Designing a minibinder against a bacterial four helix bundle protein

Target sequence: MAKKYLTLNDVEAYKKAFQLSNDVWELVAHWDYFAKDTVGKQFVRAIDSISANIAEGFGRYHKKDKIKFYLYARGSLYECLDWCEKAKVRKLVTQQQYAHIYTQLKDLPYLINSLIKYTNDKLDR

Starting binder sequence: SSSDGDSDEDQAERNRAEIAYLLREIRQELAKLRRALGRIRYGQDQLDNNPGLTDRERFDIQRLIMRLRDQASGYTDYIQYLQQEIREILAQ

Predicted structure:
Amino acid sequence: MAKKYLTLNDVEAYKKAFQLSNDVWELVAHWDYFAKDTVGKQFVRAIDSISANIAEGFGRYHKKDKIKFYLYARGSLYECLDWCEKAKVRKLVTQQQYAHIYTQLKDLPYLINSLIKYTNDKLDR
Amino acid sequence: SSSDGDSDEDQAERNRAEIAYLLREIRQELAKLRRALGRIRYGQDQLDNNPGLTDRERFDIQRLIMRLRDQASGYTDYIQYLQQEIREILAQ
């Protein structure tokens, strides 16, 4: 039987998290040194952990192991939301940049939940 | 008869083995959660009660606490998932 997710690039949650990591990177890269060294470092690290945890779960063989790391990815979203708000309040992002990042961050839990549900319902292992 | 091998007792034995495994997983995850919560408590005590912290040290501790809270949230969610798995087995 053909598997729905043959590679990481088949996983919508991963693709969105990976793209969001790159969007945040490109945003932060243009900040002054103080903003990069404070907010930037933290935001990049926090956002990168979402895709990293999805990738870790994807590589695991047993479904419970997969679900563990997908839940860890979901747990990482609160720090990302906090840094996103701080970037807005500290005027490090435009309203358009904020709205884009915020919308993507709010969408990710639904995508991760769909991945968890698929993993729990469709994998025998 | 040949069906006795798949009796309610055989299913009960398989269920007990799965619950034991899930409880081991919960215990391991609780250890992670307890460590994270302890580190959060220590960091918060430093922020509250150590006037000798530099601004950089204070920022680093706040960052660490935020990361630990996210890790703790993930550990908590996985524990809840495992508990639900046990409840489903017990409801069979």

All structures and binding effects described here are computational predictions, with no experimental measurement behind them.

1. What does Y81T, in the binder's third helix, do to the starting design? It is predicted to diminish binding greatly. Tyr81 lies against the target's Lys64 and Ile67 and hydrogen-bonds to its Asn120, while the threonine design has no reliably modelled complex. Threonine keeps a hydroxyl but probably lacks the ring's reach and surface.

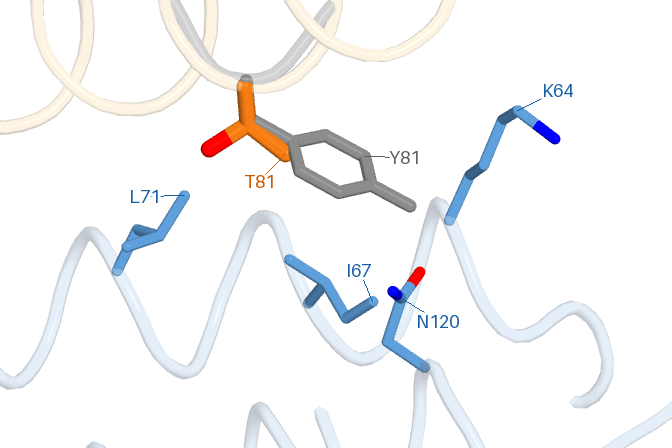
Y81T, overlaid on the starting pose, with the old side chain in gray, the new one in orange and target Lys64, Ile67, Leu71 and Asn120 in blue. Each close-up shows one of several predicted models, with close polar atoms joined by dashes; the text counts only contacts that most of the models share.

2. How does Y81L fare at the same position? Predicted binding again falls sharply, and the binder's placement is uncertain. Leucine is hydrophobic but cannot hydrogen-bond to target Asn120. Together, the two edits suggest that this site needs tyrosine's length, ring or hydroxyl, without separating them.

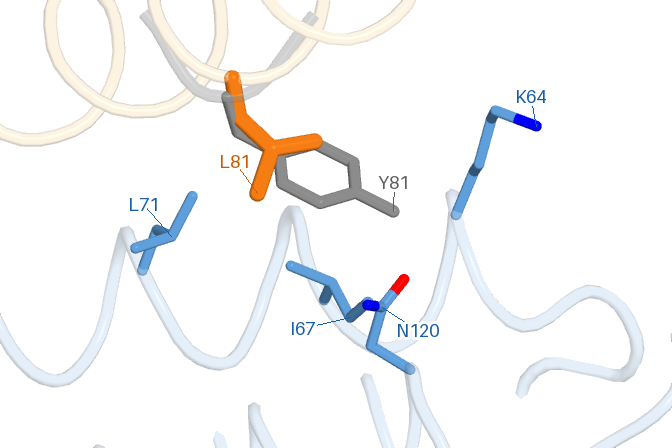
Y81L beside target Lys64, Ile67, Leu71 and Asn120.

3. What follows from G74I, also in the third helix? A large loss of binding is predicted. Gly74 only grazes target Leu71, Tyr72 and Gly75, and no dependable pose emerges with isoleucine. The helices may approach too closely here to admit a branched side chain.

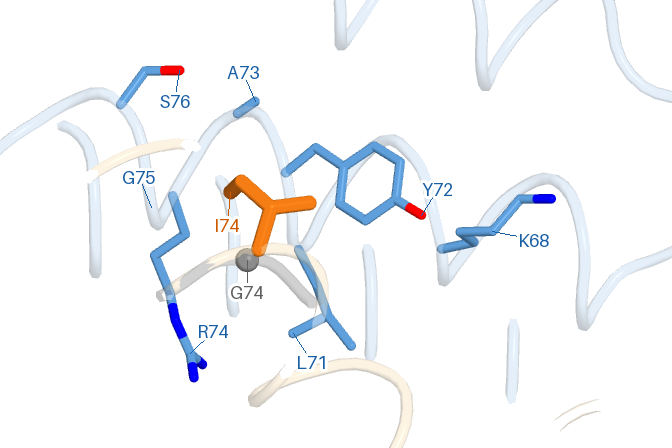
G74I, overlaid on the starting pose, near target Leu71, Tyr72 and Gly75.

4. And S73I, one residue earlier? This edit is predicted to boost binding, and the design becomes the current lead. Ser73 makes scant contact with target Gly75 and Tyr78, whereas isoleucine settles against both. It plausibly covers the tyrosine ring and fills space left by the glycine's lack of a side chain.

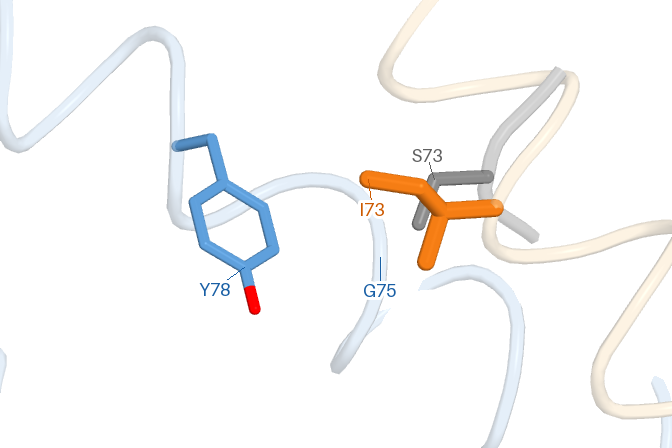
S73I with target Gly75 and Tyr78.

5. With Ile73 in place, what does G74I do? It is again predicted to diminish binding severely. Glycine's light contact with target Leu71, Tyr72 and Gly75 gives way to an uncertain pose, so the apparent lack of room persists.

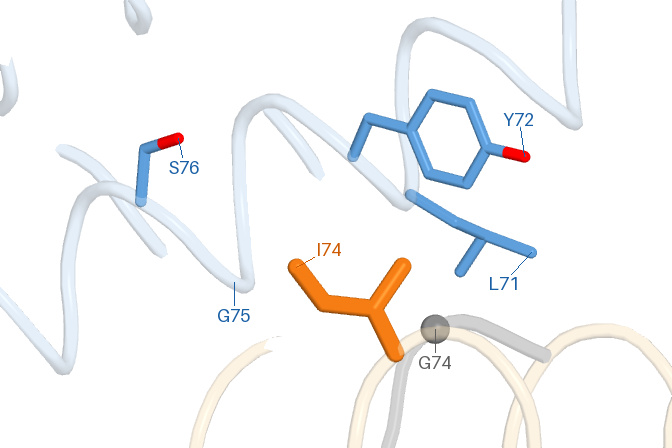
G74I near target Leu71, Tyr72, Gly75 and Ser76.

6. Does Y75F, which removes a hydroxyl from the third helix, matter? Predicted binding is about the same, and the current lead keeps Tyr75. Either ring rests against target Tyr72, so the hydroxyl seems dispensable. An added contact between binder Phe59 and target Thr38 brings no evident benefit.

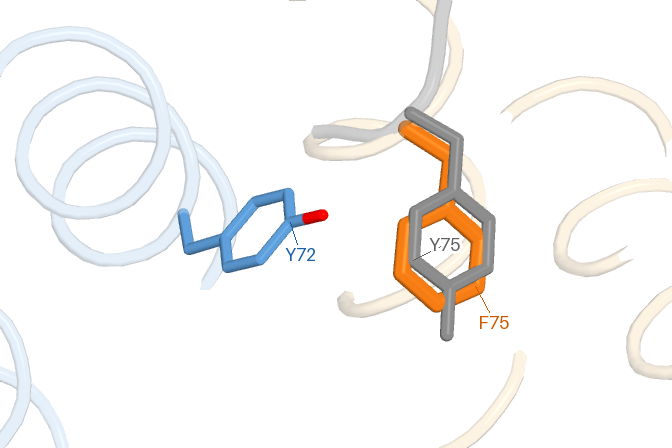
Y75F beside target Tyr72.

7. What is the effect of E29V, in the binder's second helix? Computed binding drops steeply. Glu29 both leans on target Tyr72 and hydrogen-bonds to it, and with valine the binder cannot be placed reliably. A short, nonpolar side chain probably cannot replace either interaction.

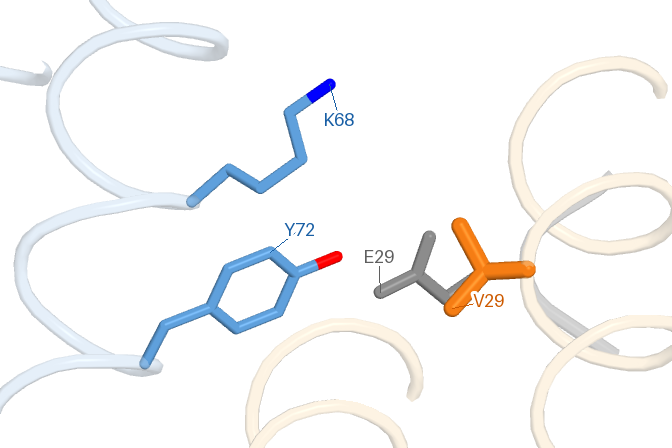
E29V with target Lys68 and Tyr72.

8. What about a longer side chain there, with E29M? It is predicted to diminish binding too, though less severely, and the pose remains uncertain. Methionine approximates glutamate's reach but has no carboxylate for the hydroxyl of target Tyr72. Both edits point to the value of that polar contact, and Glu29 stays.

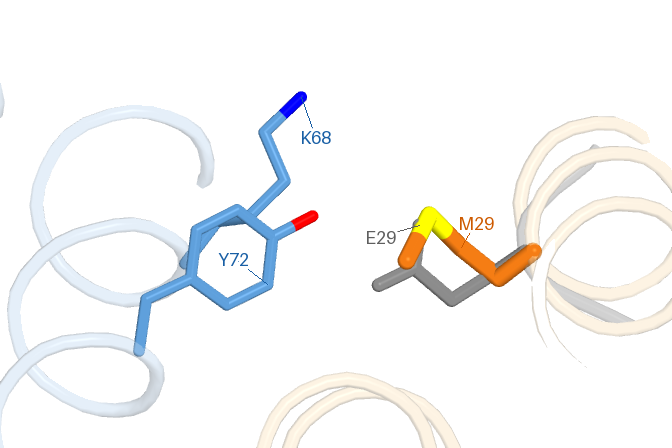
E29M with target Lys68 and Tyr72.

9. How does the charge reversal E25K, in the second helix, turn out? Binding is predicted to diminish. Glu25 sits near the similarly charged target Asp65, so lysine might seem a natural partner, yet it forms no consistent contact with the target. The contacts do not explain this loss.

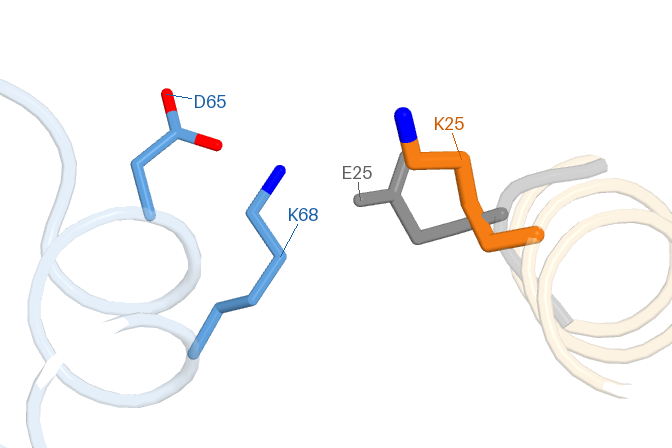
E25K near target Asp65 and Lys68.

10. What happens when R63A shortens a side chain in the third helix? A large boost in binding is predicted, making this design the current lead. Alanine contacts target Gln42 and Trp83, as arginine does. Elsewhere, binder Arg56 gains a salt bridge to target Asp37 while nearing target Lys41, binder Phe59 meets target Thr38, and binder Ile73 loses touch with target Gly75. Removing a bulky positive residue, which lies near target Arg45 in the starting design, may let this end of the helix seat better.

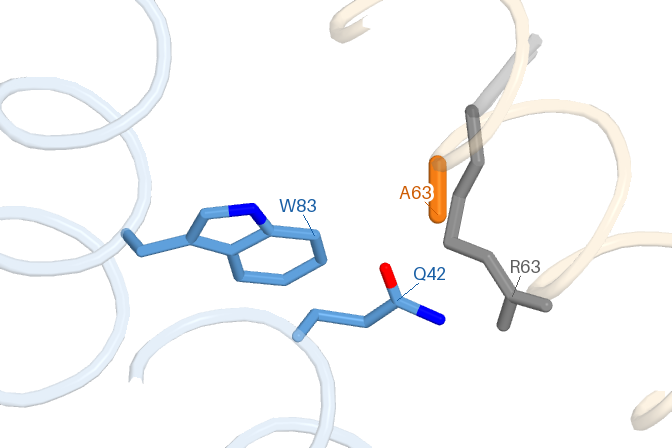
R63A with target Gln42 and Trp83.

11. What does Y78F change in the binder's third helix? Predicted binding holds steady, and the edit is not kept. Phenylalanine lies against target Lys68 and Leu71 just as tyrosine does, suggesting that the ring does the work.

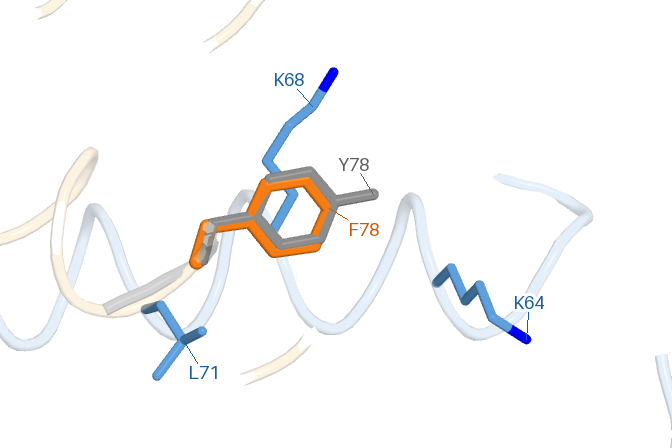
Binder edit Y78F beside target Lys64, Lys68 and Leu71.

12. How does M66H, in the same helix, compare with the current lead? It is predicted to diminish binding. Met66 spans target Glu79, Asp82 and Trp83; histidine keeps the first two and hydrogen-bonds to Asp82, but loses Trp83. The new bond apparently does not repay the lost nonpolar contact in this design.

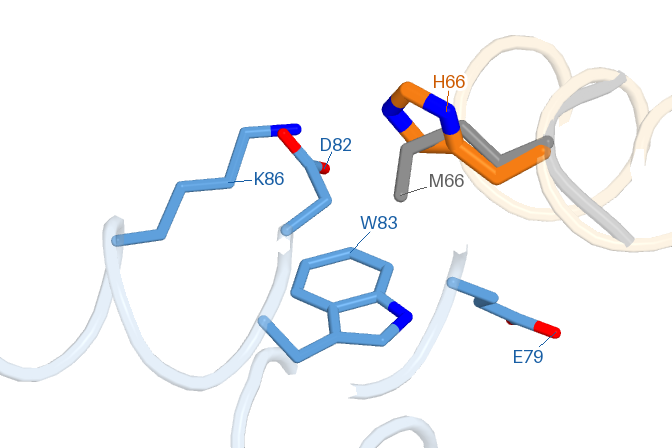
M66H near target Glu79, Asp82 and Trp83.

13. And M66I? Computed binding is essentially unchanged, so Met66 stays. Isoleucine retains the contacts with target Glu79, Asp82 and Trp83, consistent with one hydrophobic residue standing in for another. Other contacts shift, mostly around binder Asp70, with no apparent net effect.

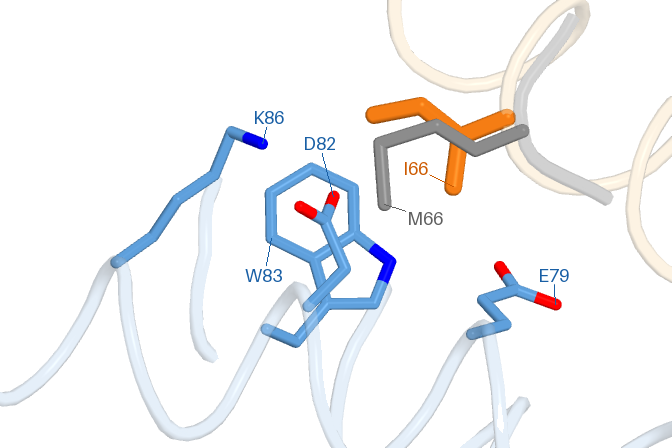
M66I near target Glu79, Asp82 and Trp83.

14. What comes of R67K, one position along? The prediction shows no real change in binding, and Arg67 is retained. Both side chains put a positive charge near target Arg45, so although lysine also touches that residue, any repulsion probably remains.

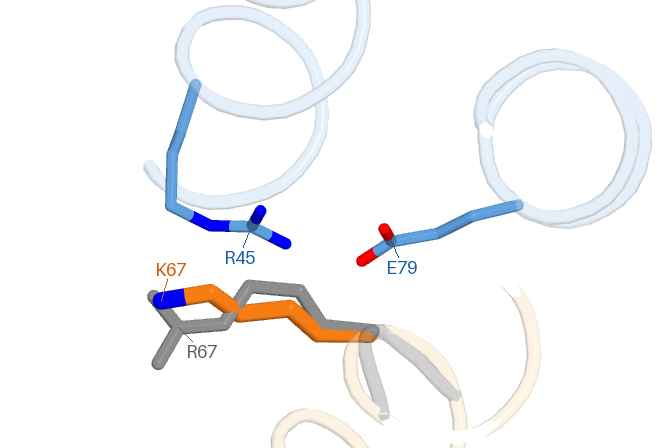
R67K with target Arg45 and Glu79.

15. How does the binder respond to Y78Q? Its binding is predicted to diminish greatly. Binder Tyr78 rests on target Lys68 and Leu71, and the glutamine design yields no trustworthy pose. Since phenylalanine is tolerated, the likely cause is the loss of a broad hydrophobic ring.

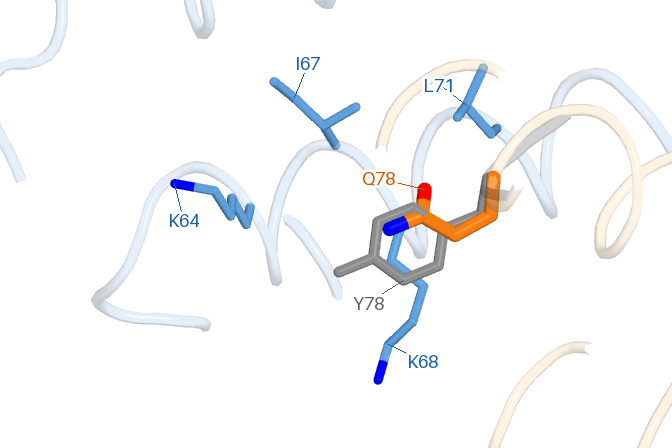
Binder edit Y78Q, overlaid on the earlier pose, near target Lys64, Ile67, Lys68 and Leu71.

16. What does D70A do in the middle of the third helix? It is predicted to boost binding and joins S73I and R63A in the current lead. Asp70 presses against target Gly75, Ser76, Tyr78 and Glu79 and hydrogen-bonds to the backbone of the last two, but its charge lies close to that of Glu79. Alanine only brushes this patch. Binder Arg67 and Tyr81 gain packing against target Glu79 and Asn120, respectively, while binder Met66 loses target Trp83. Relief from burying one acid beside another may outweigh the lost bonds.

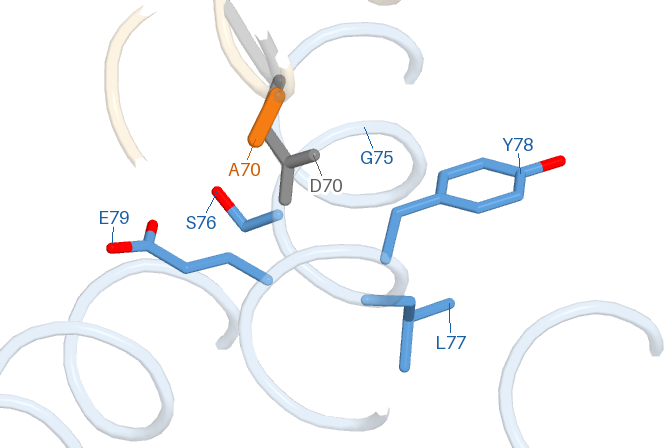
D70A with target Gly75, Ser76, Tyr78 and Glu79.

17. What is the result of F59D, early in the third helix? Predicted binding stays about level, and the edit is not carried forward. Phe59 covers target Thr38, Val39, Gln42 and Trp83, whereas aspartate merely skims target Thr38 and Arg90. The contacts do not explain why losing that packing costs so little.

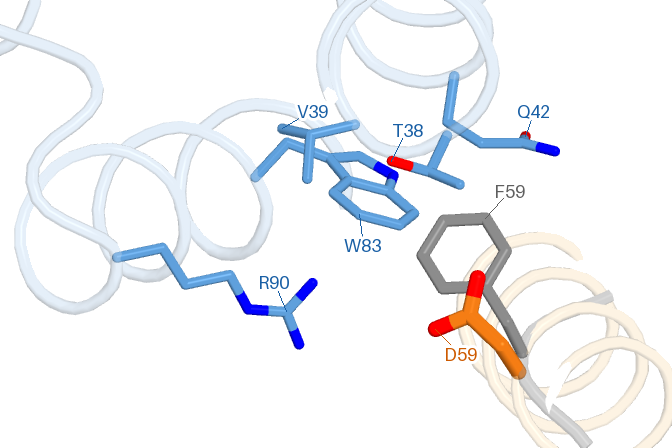
F59D near target Thr38, Val39, Gln42, Trp83 and Arg90.

18. And F59H? It too leaves modelled binding much as it is, so Phe59 remains. Histidine keeps contact with target Thr38 and Trp83 but not Val39 or Gln42. The position appears tolerant despite phenylalanine's extensive contacts.

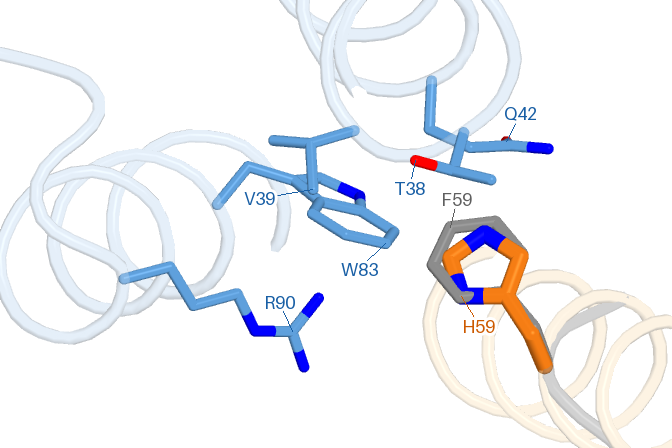
F59H near target Thr38, Val39, Gln42, Trp83 and Arg90.

19. What does M66N do to the current lead? No appreciable change in binding is predicted, and Met66 is kept. Both residues contact target Glu79 and Asp82, and asparagine adds a hydrogen bond to Asp82. The contrast with histidine may reflect the background: methionine no longer reaches target Trp83 here, so that contact is not at stake.

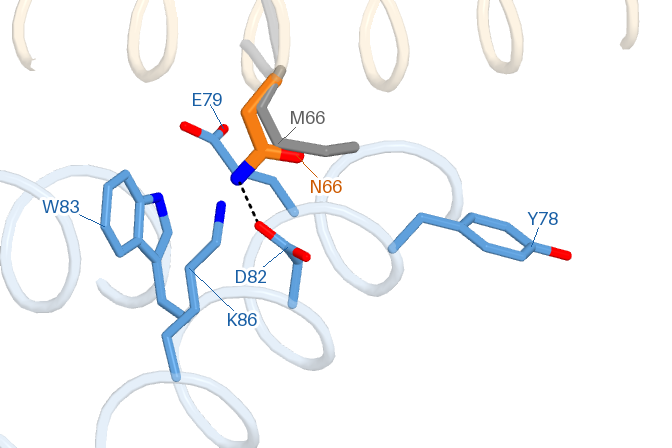
M66N near target Glu79, Asp82 and Trp83.

The best design overall combines R63A, D70A and S73I. It has a confidently modelled interface and is predicted to bind far better than the starting design.

Final binder sequence: SSSDGDSDEDQAERNRAEIAYLLREIRQELAKLRRALGRIRYGQDQLDNNPGLTDRERFDIQALIMRLRAQAIGYTDYIQYLQQEIREILAQ

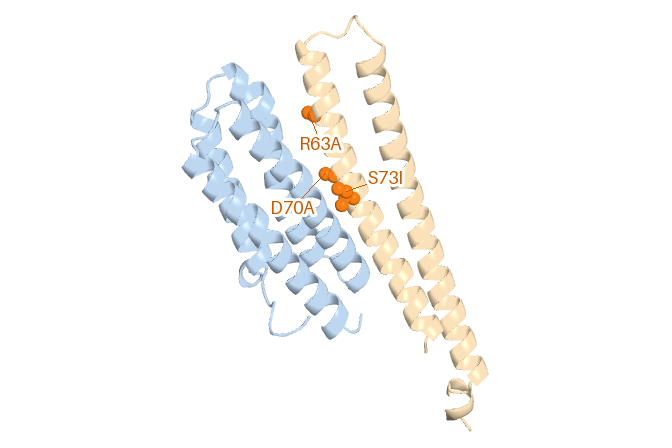
The final complex, with the target in pale blue, the binder in pale orange and the side chains changed by R63A, D70A and S73I as orange spheres.

For this target, the predictions favor a binder whose third helix fits closely, with small, uncharged side chains at the tight spots: alanine at 63 against target Gln42 and Trp83, alanine at 70 near target Glu79, and glycine at 74. Beside them, isoleucine at 73 supplies a hydrophobic contact with the target's Tyr78.

The binder's apparent anchors are Tyr81, against target Lys64, Ile67 and Asn120; an aromatic ring at 78, over target Lys68 and Leu71; and Glu29, hydrogen-bonded to target Tyr72. Salt bridges from binder Glu18 and Glu85 to target Lys64, Arg56 to target Asp37, and Asp77 to target Arg74 are modelled but untested by edits. Binder positions 59, 67 and 75 tolerate the replacements tried, and 66 accepts isoleucine or asparagine in the designs where each appears.

The predictions favor avoiding bulk at binder position 74, arginine at 63, aspartate at 70, histidine at 66, lysine at 25, nonpolar replacements at 29 and loss of the ring at 78 or 81.